# Nanobody contacts with a RidA family protein

The surface covered by the binder combined a helical face of the target, a RidA family protein from Miniimonas, with an adjoining group of loops bearing aromatic, aliphatic and charged side chains. The binder was a nanobody whose CDR1 and CDR2 met the helical face while CDR3 lay against the loops.

Target sequence: MTDITRTATPFSYSAAVAAGDLVFLGLHRGFGDDLVAQLDGAIEGVTATLSGYGVSLTSLVKVNVWLRDVADLPTMEHRFERYFPGGEYPARMTATTQFFDADCLVMVEGIAYRGPQG

Starting nanobody sequence: DVQLVESGGGLVQAGGSLGLSCAASGTDEYAVRMGWYRQAPGKQREMVATSSLLGIIKYADSAKGRFTISRDNAKNTVYLQMNSLKPEDTAVYYCNYELGGFEYGPINYWGQGTQVTVSS

Structure prediction before any mutation:
Amino acid sequence: MTDITRTATPFSYSAAVAAGDLVFLGLHRGFGDDLVAQLDGAIEGVTATLSGYGVSLTSLVKVNVWLRDVADLPTMEHRFERYFPGGEYPARMTATTQFFDADCLVMVEGIAYRGPQG
Amino acid sequence: DVQLVESGGGLVQAGGSLGLSCAASGTDEYAVRMGWYRQAPGKQREMVATSSLLGIIKYADSAKGRFTISRDNAKNTVYLQMNSLKPEDTAVYYCNYELGGFEYGPINYWGQGTQVTVSS
Repeated sequence: MTDITRTATPFSYSAAVAAGDLVFLGLHRGFGDDLVAQLDGAIEGVTATLSGYGVSLTSLVKVNVWLRDVADLPTMEHRFERYFPGGEYPARMTATTQFFDADCLVMVEGIAYRGPQG
Repeated sequence: DVQLVESGGGLVQAGGSLGLSCAASGTDEYAVRMGWYRQAPGKQREMVATSSLLGIIKYADSAKGRFTISRDNAKNTVYLQMNSLKPEDTAVYYCNYELGGFEYGPINYWGQGTQVTVSS
């Protein structure tokens, strides 16, 4: 039967919820002075969360990237190439939004495919 | 809950070397960052070296060129190789394990510390 498992945070959301073959990622962000530092931190968080399910960034099938400023789009896209060196990118939507923390420049969420579960 | 066990501290003469290790247990996730901090008597705890999951490494100025941090994700373990030790490196060395990616900031776990004493 389908199992639901969660990667908790100390807050009112899960870092991930796994349902069957899929892992649904909640918000992930990093910290630092610029977009690249914050994006690296967000992706490190995603990688860490996925490791709890035995998978890596190569298991991502979908990502949503949320930016404070659309001017950061080229920088974000260029940096994304480094996370997927084989060029096998997840499906991606990028949009802009306000964040509660005024210093936040980027957040990432997505979906990973971990394969059939017993 | 994450538990951290440091080892490798001890007494060494100036110019010598020590290797520290720290194993984390109680979690299935990799840390977004692991590192070593130190605190000498009467001083504040200070960063010595950190290593991120994506491979970003930082050293305090006092450690550059002498100390090397590394990590083994499969063993959930971080290491600090300390060479050319000086009396001013004398401190309790603490392992740090950071869970991150969270909206309101990371969660940090700390070991109990291991004493490093460098005699002149």

All structures and binding changes were computed predictions, not laboratory measurements. Each mutant was compared with the parent sequence, the best design at that point. Residues were numbered sequentially along each chain, not by an antibody scheme.

## CDR3 and CDR1 across the loops and helix

Phe102Leu replaced a CDR3 ring that rested against target Thr9 and Phe11. The mutant's predicted affinity decreased sharply, and it was discarded. No reliable binding mode emerged, suggesting that leucine could not substitute for a broad aromatic face against this loop.

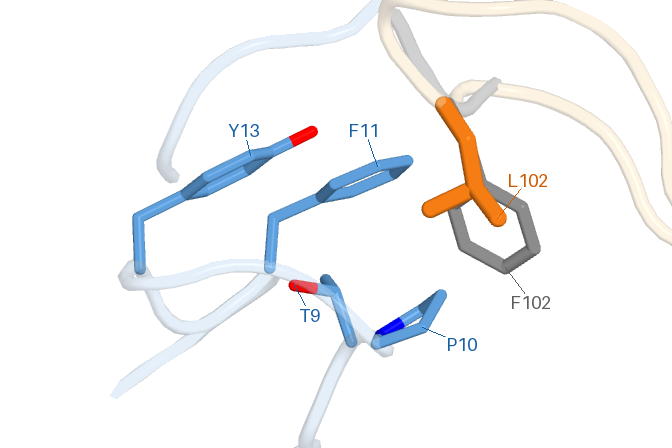
Phe102Leu near target Thr9, Pro10, Phe11 and Tyr13, with the old side chain gray, the new one orange and target residues blue. Only one of the repeated predictions is pictured each time, with dashes for its possible hydrogen bonds; the text follows the consensus of the predictions, so the two can differ.

Arg33Leu and Glu103Thr were made together. Binder Arg33 had formed a salt bridge with target Glu44, while Glu103 had made backbone hydrogen bonds to target Tyr13 and Arg29 and touched Leu27 and Met107. Incorporating the pair was predicted to reduce affinity greatly, so the parent sequence stood. The complex could not be modelled confidently; the lost charge pair, the shorter side chain at 103, or both may have been responsible.

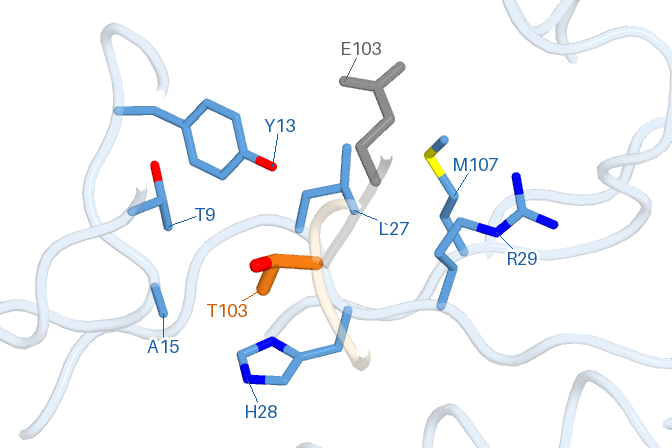
Glu103Thr among target residues including Tyr13, Leu27, Arg29 and Met107.

Gly100Asp added a side chain where CDR3 had only grazed target Gly45. The mutant was predicted to bind more strongly and became the parent sequence. Asp100 merely brushed target His28 and Gly45, but binder Tyr30, Ser52 and Phe102 gained packing against target Ala48, Glu44 and Ala15, respectively. Binder Tyr30 and Leu54 lost backbone hydrogen bonds, and Leu53 left target Glu44. Replacing a flexible glycine may have restrained the loop and reseated the binder.

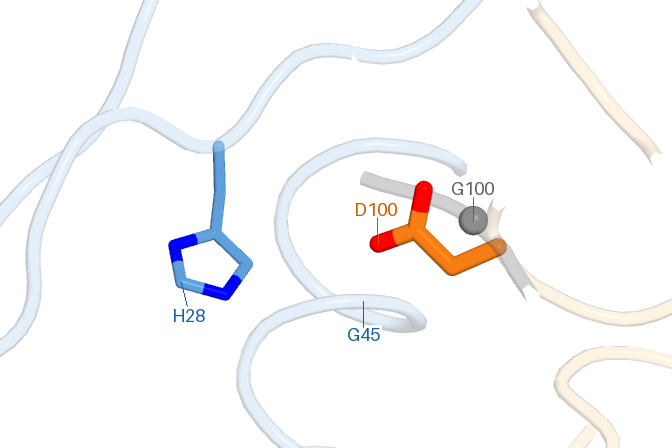
Gly100Asp beside target His28 and Gly45.

Tyr104Trp enlarged a CDR3 ring that lay on target Pro10 and Phe11. With this mutation, modelled binding was severely compromised, and tyrosine was kept. The mutant had no dependable placement on the target, possibly because the indole was too bulky for the site.

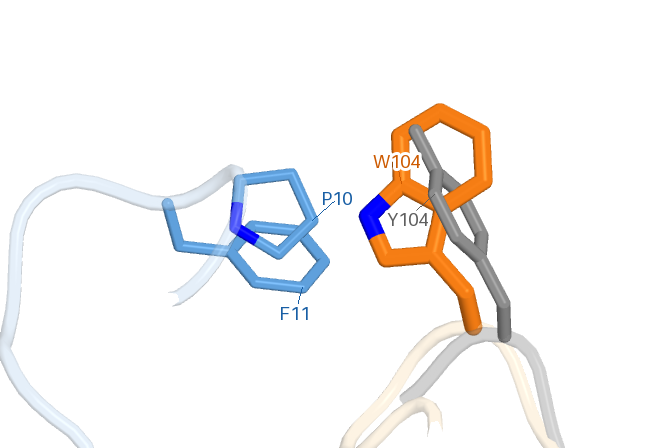
Tyr104Trp beside target Pro10 and Phe11.

Glu29Arg and Tyr30Leu altered CDR1, where Glu29 had no persistent partner and Tyr30 lay against target Ala48 and Ser51. With both in place, predicted binding was stronger, and both were carried forward. Binder Arg29 also lacked a steady contact, and Leu30 only skimmed the tyrosine's former partners. Binder Asp100 settled onto target Gly45, while Phe102 lost packing with target Phe11 and His28. These contacts did not explain the gain.

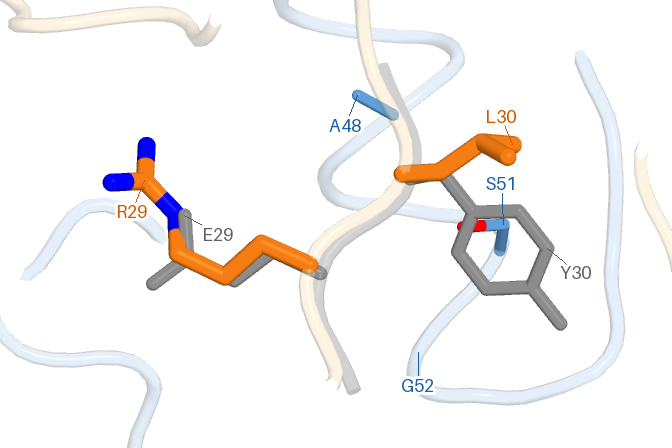
Glu29Arg and Tyr30Leu with target Ala48, Ser51 and Gly52.

## CDR2 at the helix and CDR3 at the loops

Leu53Asn put an amide where a CDR2 leucine had touched target Thr47 and Ala48. The target was predicted to be held more tightly, and the mutation entered the parent sequence. Asn53 hydrogen-bonded to the backbone of target Glu44 and packed against Glu44 and Thr47. Elsewhere, binder Glu103 gained a salt bridge to target Arg29, Leu30 settled against target Ser51, and Leu54 left target Asp40. A short polar side chain apparently suited the accessible helix backbone.

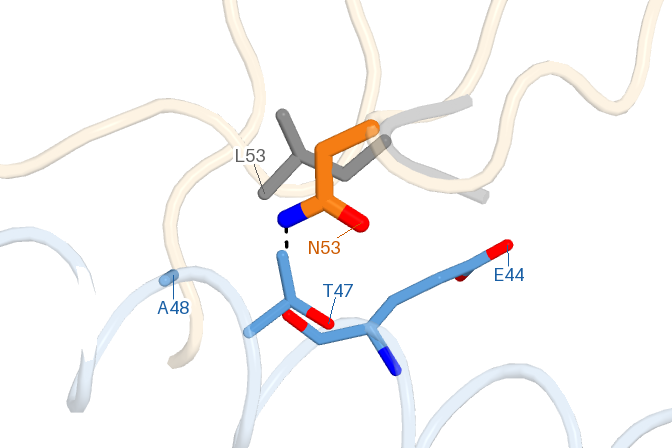
Leu53Asn beside target Glu44, Thr47 and Ala48.

Tyr104Ile exchanged the ring on target Pro10 and Phe11 for a branched aliphatic group. Predicted affinity was maintained, and the parent sequence was left unchanged. Isoleucine kept both contacts, suggesting that aromaticity was unnecessary here. The bridge between binder Glu103 and target Arg29 disappeared without evident cost.

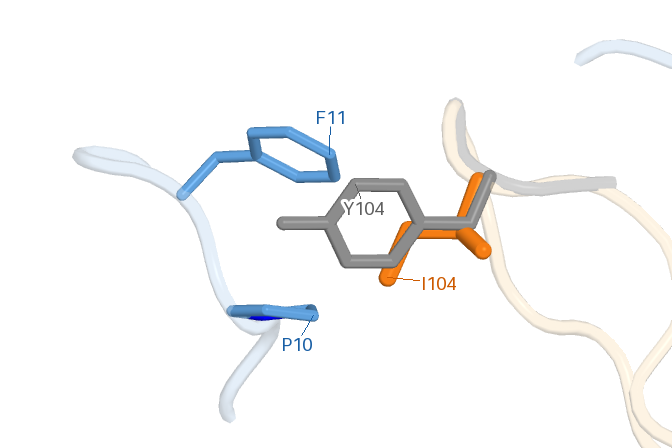
Tyr104Ile beside target Pro10 and Phe11.

Ile56Gln and Tyr104Phe changed a CDR2 residue touching target Asp40 and the tyrosine on target Pro10 and Phe11. Incorporating them greatly reduced computed affinity, and neither was kept. Gln56 hydrogen-bonded to Asp40, while Phe104 contacted target Phe11 and Phe100 but left Pro10. An exposed hydrogen bond may have been a poor replacement for isoleucine packing, although the shifted ring could also have contributed.

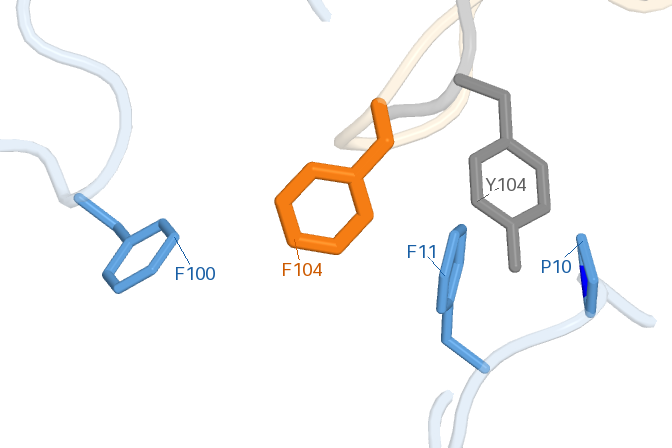
Tyr104Phe with target Pro10, Phe11 and Phe100.

Tyr104Asp placed a small acid where tyrosine had covered target Pro10 and Phe11. The mutant was expected to bind on par with the parent sequence and was not adopted. Asp104 retained only Phe11, so loss of the Pro10 contact alone seemed unlikely to explain the preceding result.

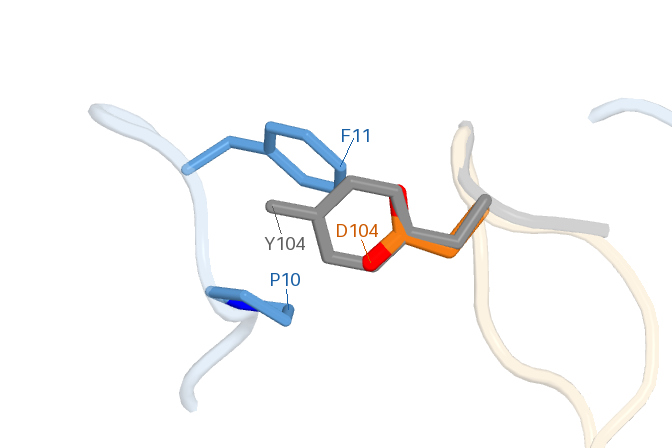
Tyr104Asp beside target Pro10 and Phe11.

Gly105Lys added a long side chain at a CDR3 position in slight contact with target Phe31. Modelled binding was essentially untouched, and glycine remained. Lys105 lay against Phe31, but the extra packing may have been offset by the cost of restraining a flexible, charged residue. Binder Glu103 also lost its bridge to target Arg29.

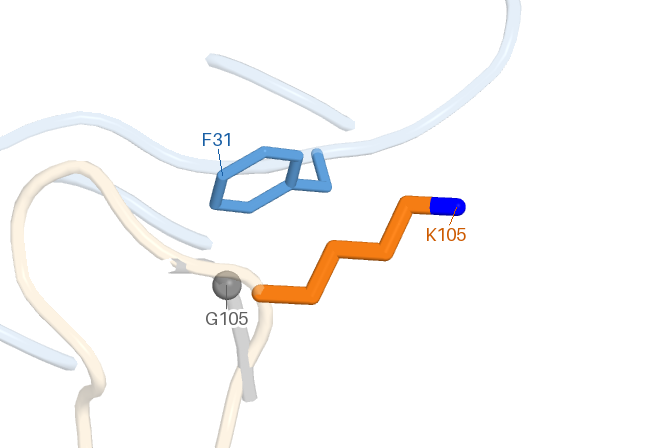
Gly105Lys beside target Phe31.

Asn53Gln lengthened the amide that bonded to the backbone of target Glu44 and touched Thr47. With glutamine in place, predicted binding was far weaker, so asparagine stayed. No trustworthy complex was obtained. Since leucine had been accommodated without that hydrogen bond, the longer polar group probably fitted badly in addition to any loss of bonding.

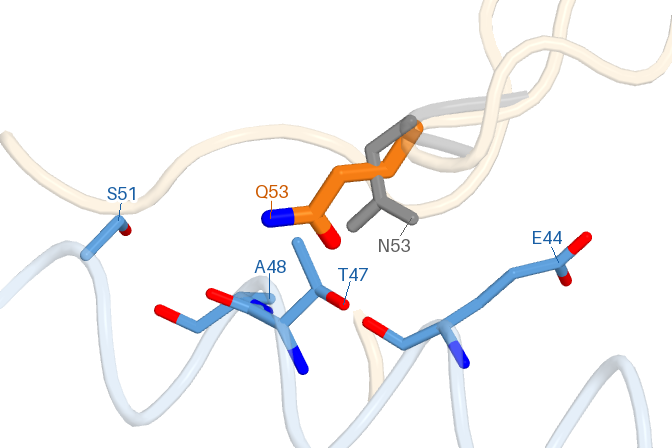
Asn53Gln, overlaid on the parent complex, with target Glu44, Thr47, Ala48 and Ser51.

## Around target Phe11, Asp101 and Glu44

Val32Leu, Phe102Tyr and Glu103Arg were introduced together. Binder Val32 had touched target Glu44, Phe102 had met target Thr9 and Ala15, and Glu103 had lain on target Phe11 and Leu27 while pairing with target Arg29. The target was predicted to be held more tightly, and all three mutations joined the parent sequence.

Leu32 kept its contact, Tyr102 added target Pro10, and Arg103 preserved the nonpolar packing while forming a salt bridge with target Asp101 instead. Binder Asp100 lost its packing on target Gly45. Broader ring contact or the new charge pair may have helped, but no mutation could be credited separately.

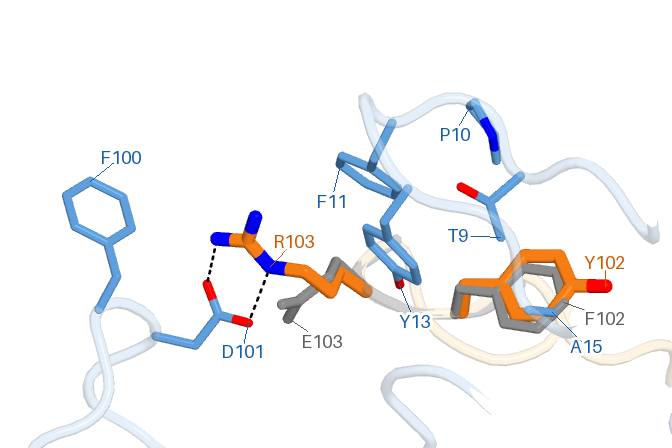
Phe102Tyr and Glu103Arg with target residues including Thr9, Pro10, Phe11, Ala15 and Asp101.

Leu54Val, Ile56Asn and Asp100His were combined next. Binder Leu54 had nestled against target Ile43, Glu44 and Tyr83, Ile56 had touched target Asp40, and Asp100 had brushed target His28 and Gly45. The mutant's predicted affinity decreased, and it was set aside. Val54 touched target Thr47 and Tyr83, Asn56 hydrogen-bonded to target Arg82, and His100 bonded to the backbone of target Arg29 and packed against Gly45. The new polar contacts perhaps failed to repay the lost packing.

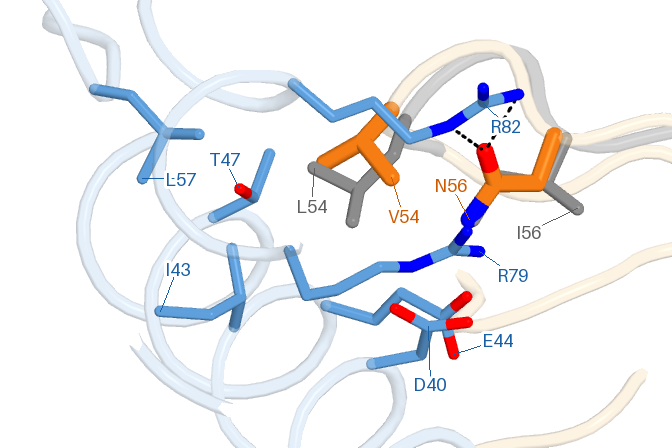
Leu54Val and Ile56Asn with target residues including Asp40, Ile43, Glu44, Thr47 and Arg82.

Leu54Pro replaced only the leucine against target Ile43, Glu44 and Tyr83. This mutation was predicted to compromise binding severely and was rejected. Pro54 reached only target Thr47, and neighbouring binder Asn53 lost both its hydrogen bond and its packing with Glu44. Proline probably distorted CDR2 as well as shortening its hydrophobic reach.

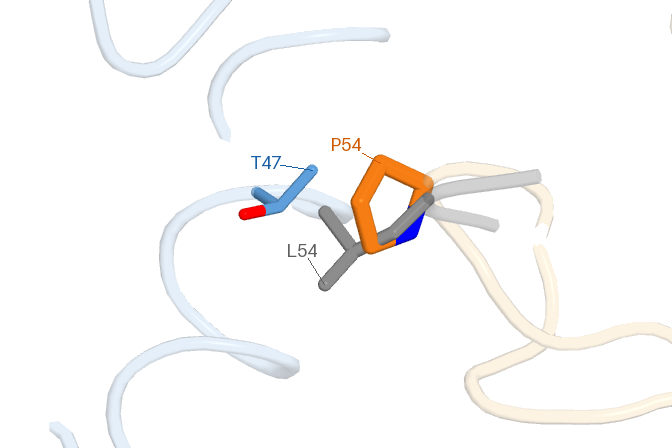
Leu54Pro beside target Thr47, with the parent binder overlaid on the mutant complex.

Leu54Val was then joined by Arg103Tyr and Pro106Met. Besides the leucine's contacts with target Ile43, Glu44 and Tyr83, this involved those of Arg103 with target Phe11, Leu27 and Asp101, and of Pro106 with target Phe31. Incorporating the three reduced predicted affinity, and none was retained.

Val54 touched target Glu44 and Thr47, Met106 only grazed Phe31, and binder Tyr104 left target Pro10. Tyr103 lacked the salt bridge but spread across target Phe11, Leu27, Arg29, Asp101 and Met107, with a backbone hydrogen bond to Arg29. Both Val54 mutants had lost target Ile43, a plausible but unisolated common cause.

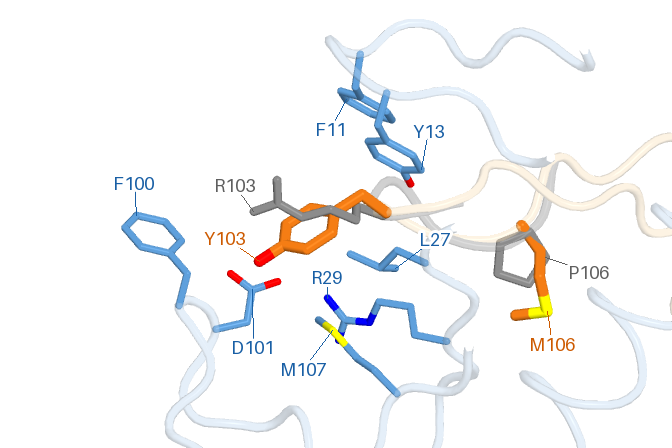
Arg103Tyr and Pro106Met with target residues including Phe11, Leu27, Arg29, Asp101 and Met107.

Leu32Ile, Arg33Leu and Tyr104Ile altered, respectively, packing against target Glu44, the salt bridge to it, and the contact with target Pro10 and Phe11. The mutant was expected to bind more weakly than the parent sequence and was dropped. Both isoleucines preserved their predecessors' contacts and binder Asp100 regained target Gly45, but Leu33 had no lasting partner. Because Tyr104Ile had been neutral in an earlier background, the missing salt bridge was the likeliest cause.

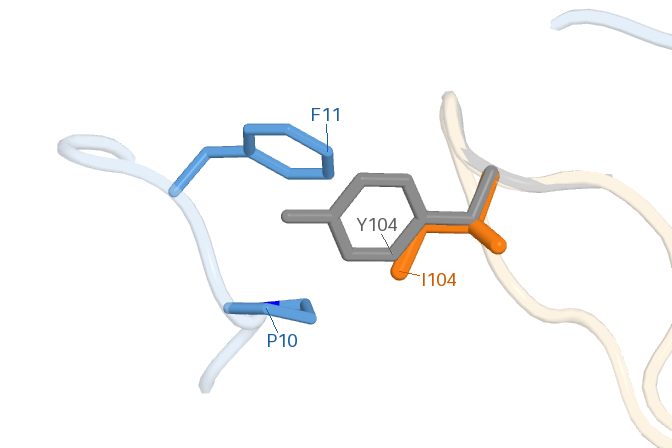
Tyr104Ile in the triple mutant, beside target Pro10 and Phe11.

Ser52Ala, Leu54Asn and Arg103Lys changed a serine hydrogen-bonded to target Glu44, the leucine on target Ile43, Glu44 and Tyr83, and the arginine spanning target Phe11, Leu27 and Asp101. With these in place, modelled binding was far weaker, and the parent sequence stood. The binder could not be positioned with confidence. Removing both a hydroxyl and a hydrophobic group may have loosened CDR2, although a contribution from lysine could not be excluded.

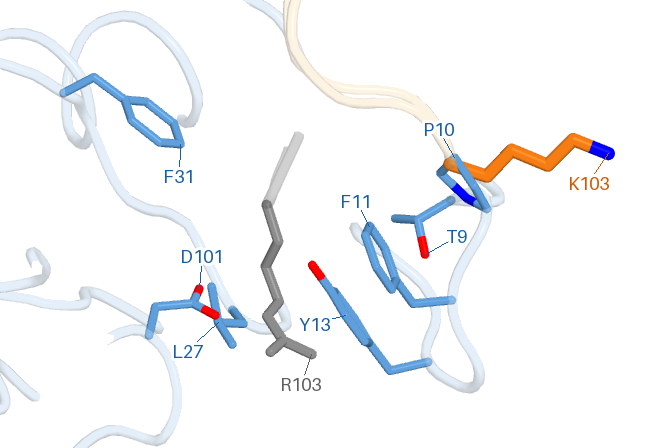
Arg103Lys, overlaid on the parent complex, with target residues including Phe11, Leu27 and Asp101.

Arg103Leu removed the charge paired with target Asp101 from a position that also touched target Phe11 and Leu27. The target was predicted to be held about equally tightly, and arginine was kept. Leu103 contacted target Phe11, Tyr13, Leu27 and Arg29, suggesting that wider nonpolar packing could stand in for the salt bridge.

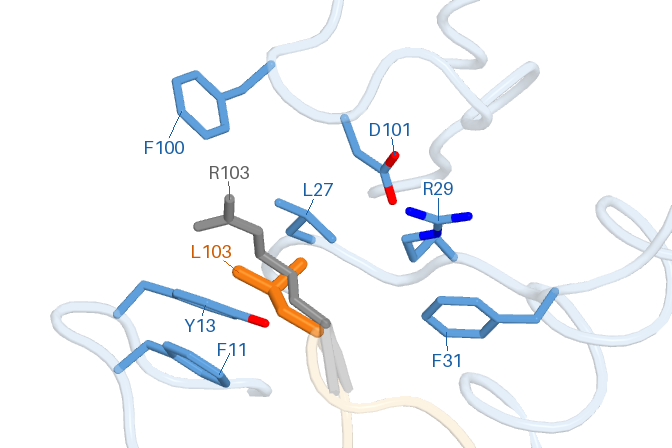
Arg103Leu with target residues including Phe11, Tyr13, Leu27, Arg29 and Asp101.

Ser52Thr, Asn53Glu and Asp100Glu enlarged two CDR2 residues hydrogen-bonded to target Glu44 and a CDR3 residue lightly touching target His28 and Gly45. The mutant's computed affinity decreased steeply, and it was not carried forward. No reliable complex resulted. Crowding, or repulsion between binder Glu53 and target Glu44, offered possible explanations, consistent with the earlier result for glutamine at 53.

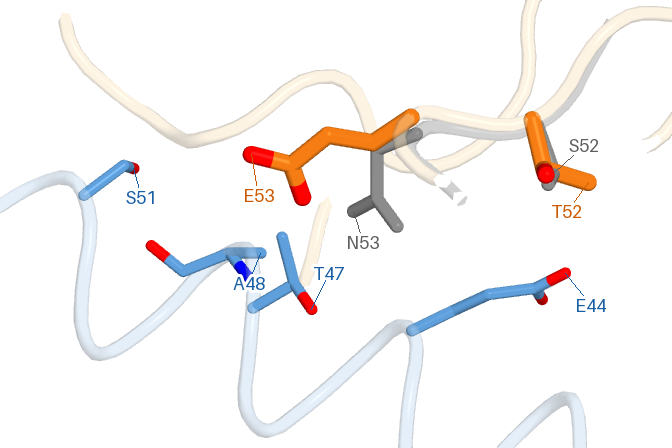
Ser52Thr and Asn53Glu, overlaid on the parent complex, with target Glu44, Thr47, Ala48 and Ser51.

## The interface as a whole

The best design carried Glu29Arg, Tyr30Leu, Val32Leu, Leu53Asn, Gly100Asp, Phe102Tyr and Glu103Arg. Its interface was modelled confidently, and its predicted binding was far stronger than that of the starting nanobody.

Final nanobody sequence: DVQLVESGGGLVQAGGSLGLSCAASGTDRLALRMGWYRQAPGKQREMVATSSNLGIIKYADSAKGRFTISRDNAKNTVYLQMNSLKPEDTAVYYCNYELDGYRYGPINYWGQGTQVTVSS

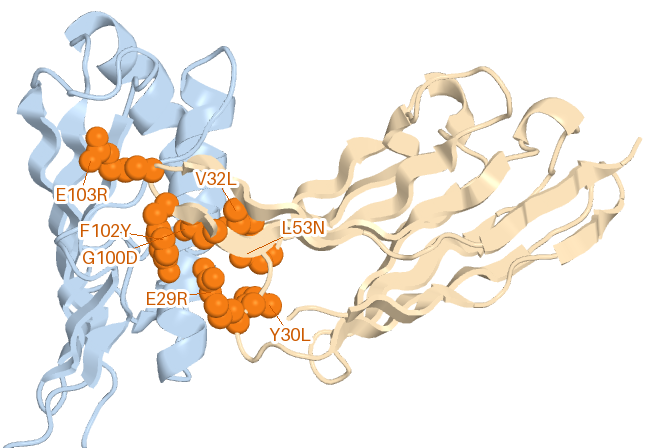
The final complex, with the target pale blue, the binder pale orange and side chains differing from the start shown as orange spheres.

On the helix, the predictions favored surrounding target Glu44 with complementary binder groups: a positive charge from Arg33, a hydroxyl from Ser52, a short amide from Asn53 and aliphatic packing from position 32. Beside them, they favored Leu54 reaching target Ile43 and Tyr83, with Ile56 against target Asp40. On the loops, they favored an aromatic ring at binder position 102 and a side chain at 103 able to cover target Phe11 and Leu27, whether arginine or leucine. Aspartate was preferred to glycine at 100 despite little direct contact, whereas 104 accepted tyrosine, isoleucine or aspartate.

The clearest substitutions to avoid were glutamine at 53, proline at 54, leucine at 102 and tryptophan at 104. Mutants that removed Arg33, carried valine or asparagine at 54, or made position 56 polar also had weaker predicted binding, although those changes were only examined in combination. Overall, the predictions favored preserving the fit around target Glu44 and the nonpolar packing on the loops over adding hydrogen bonds elsewhere.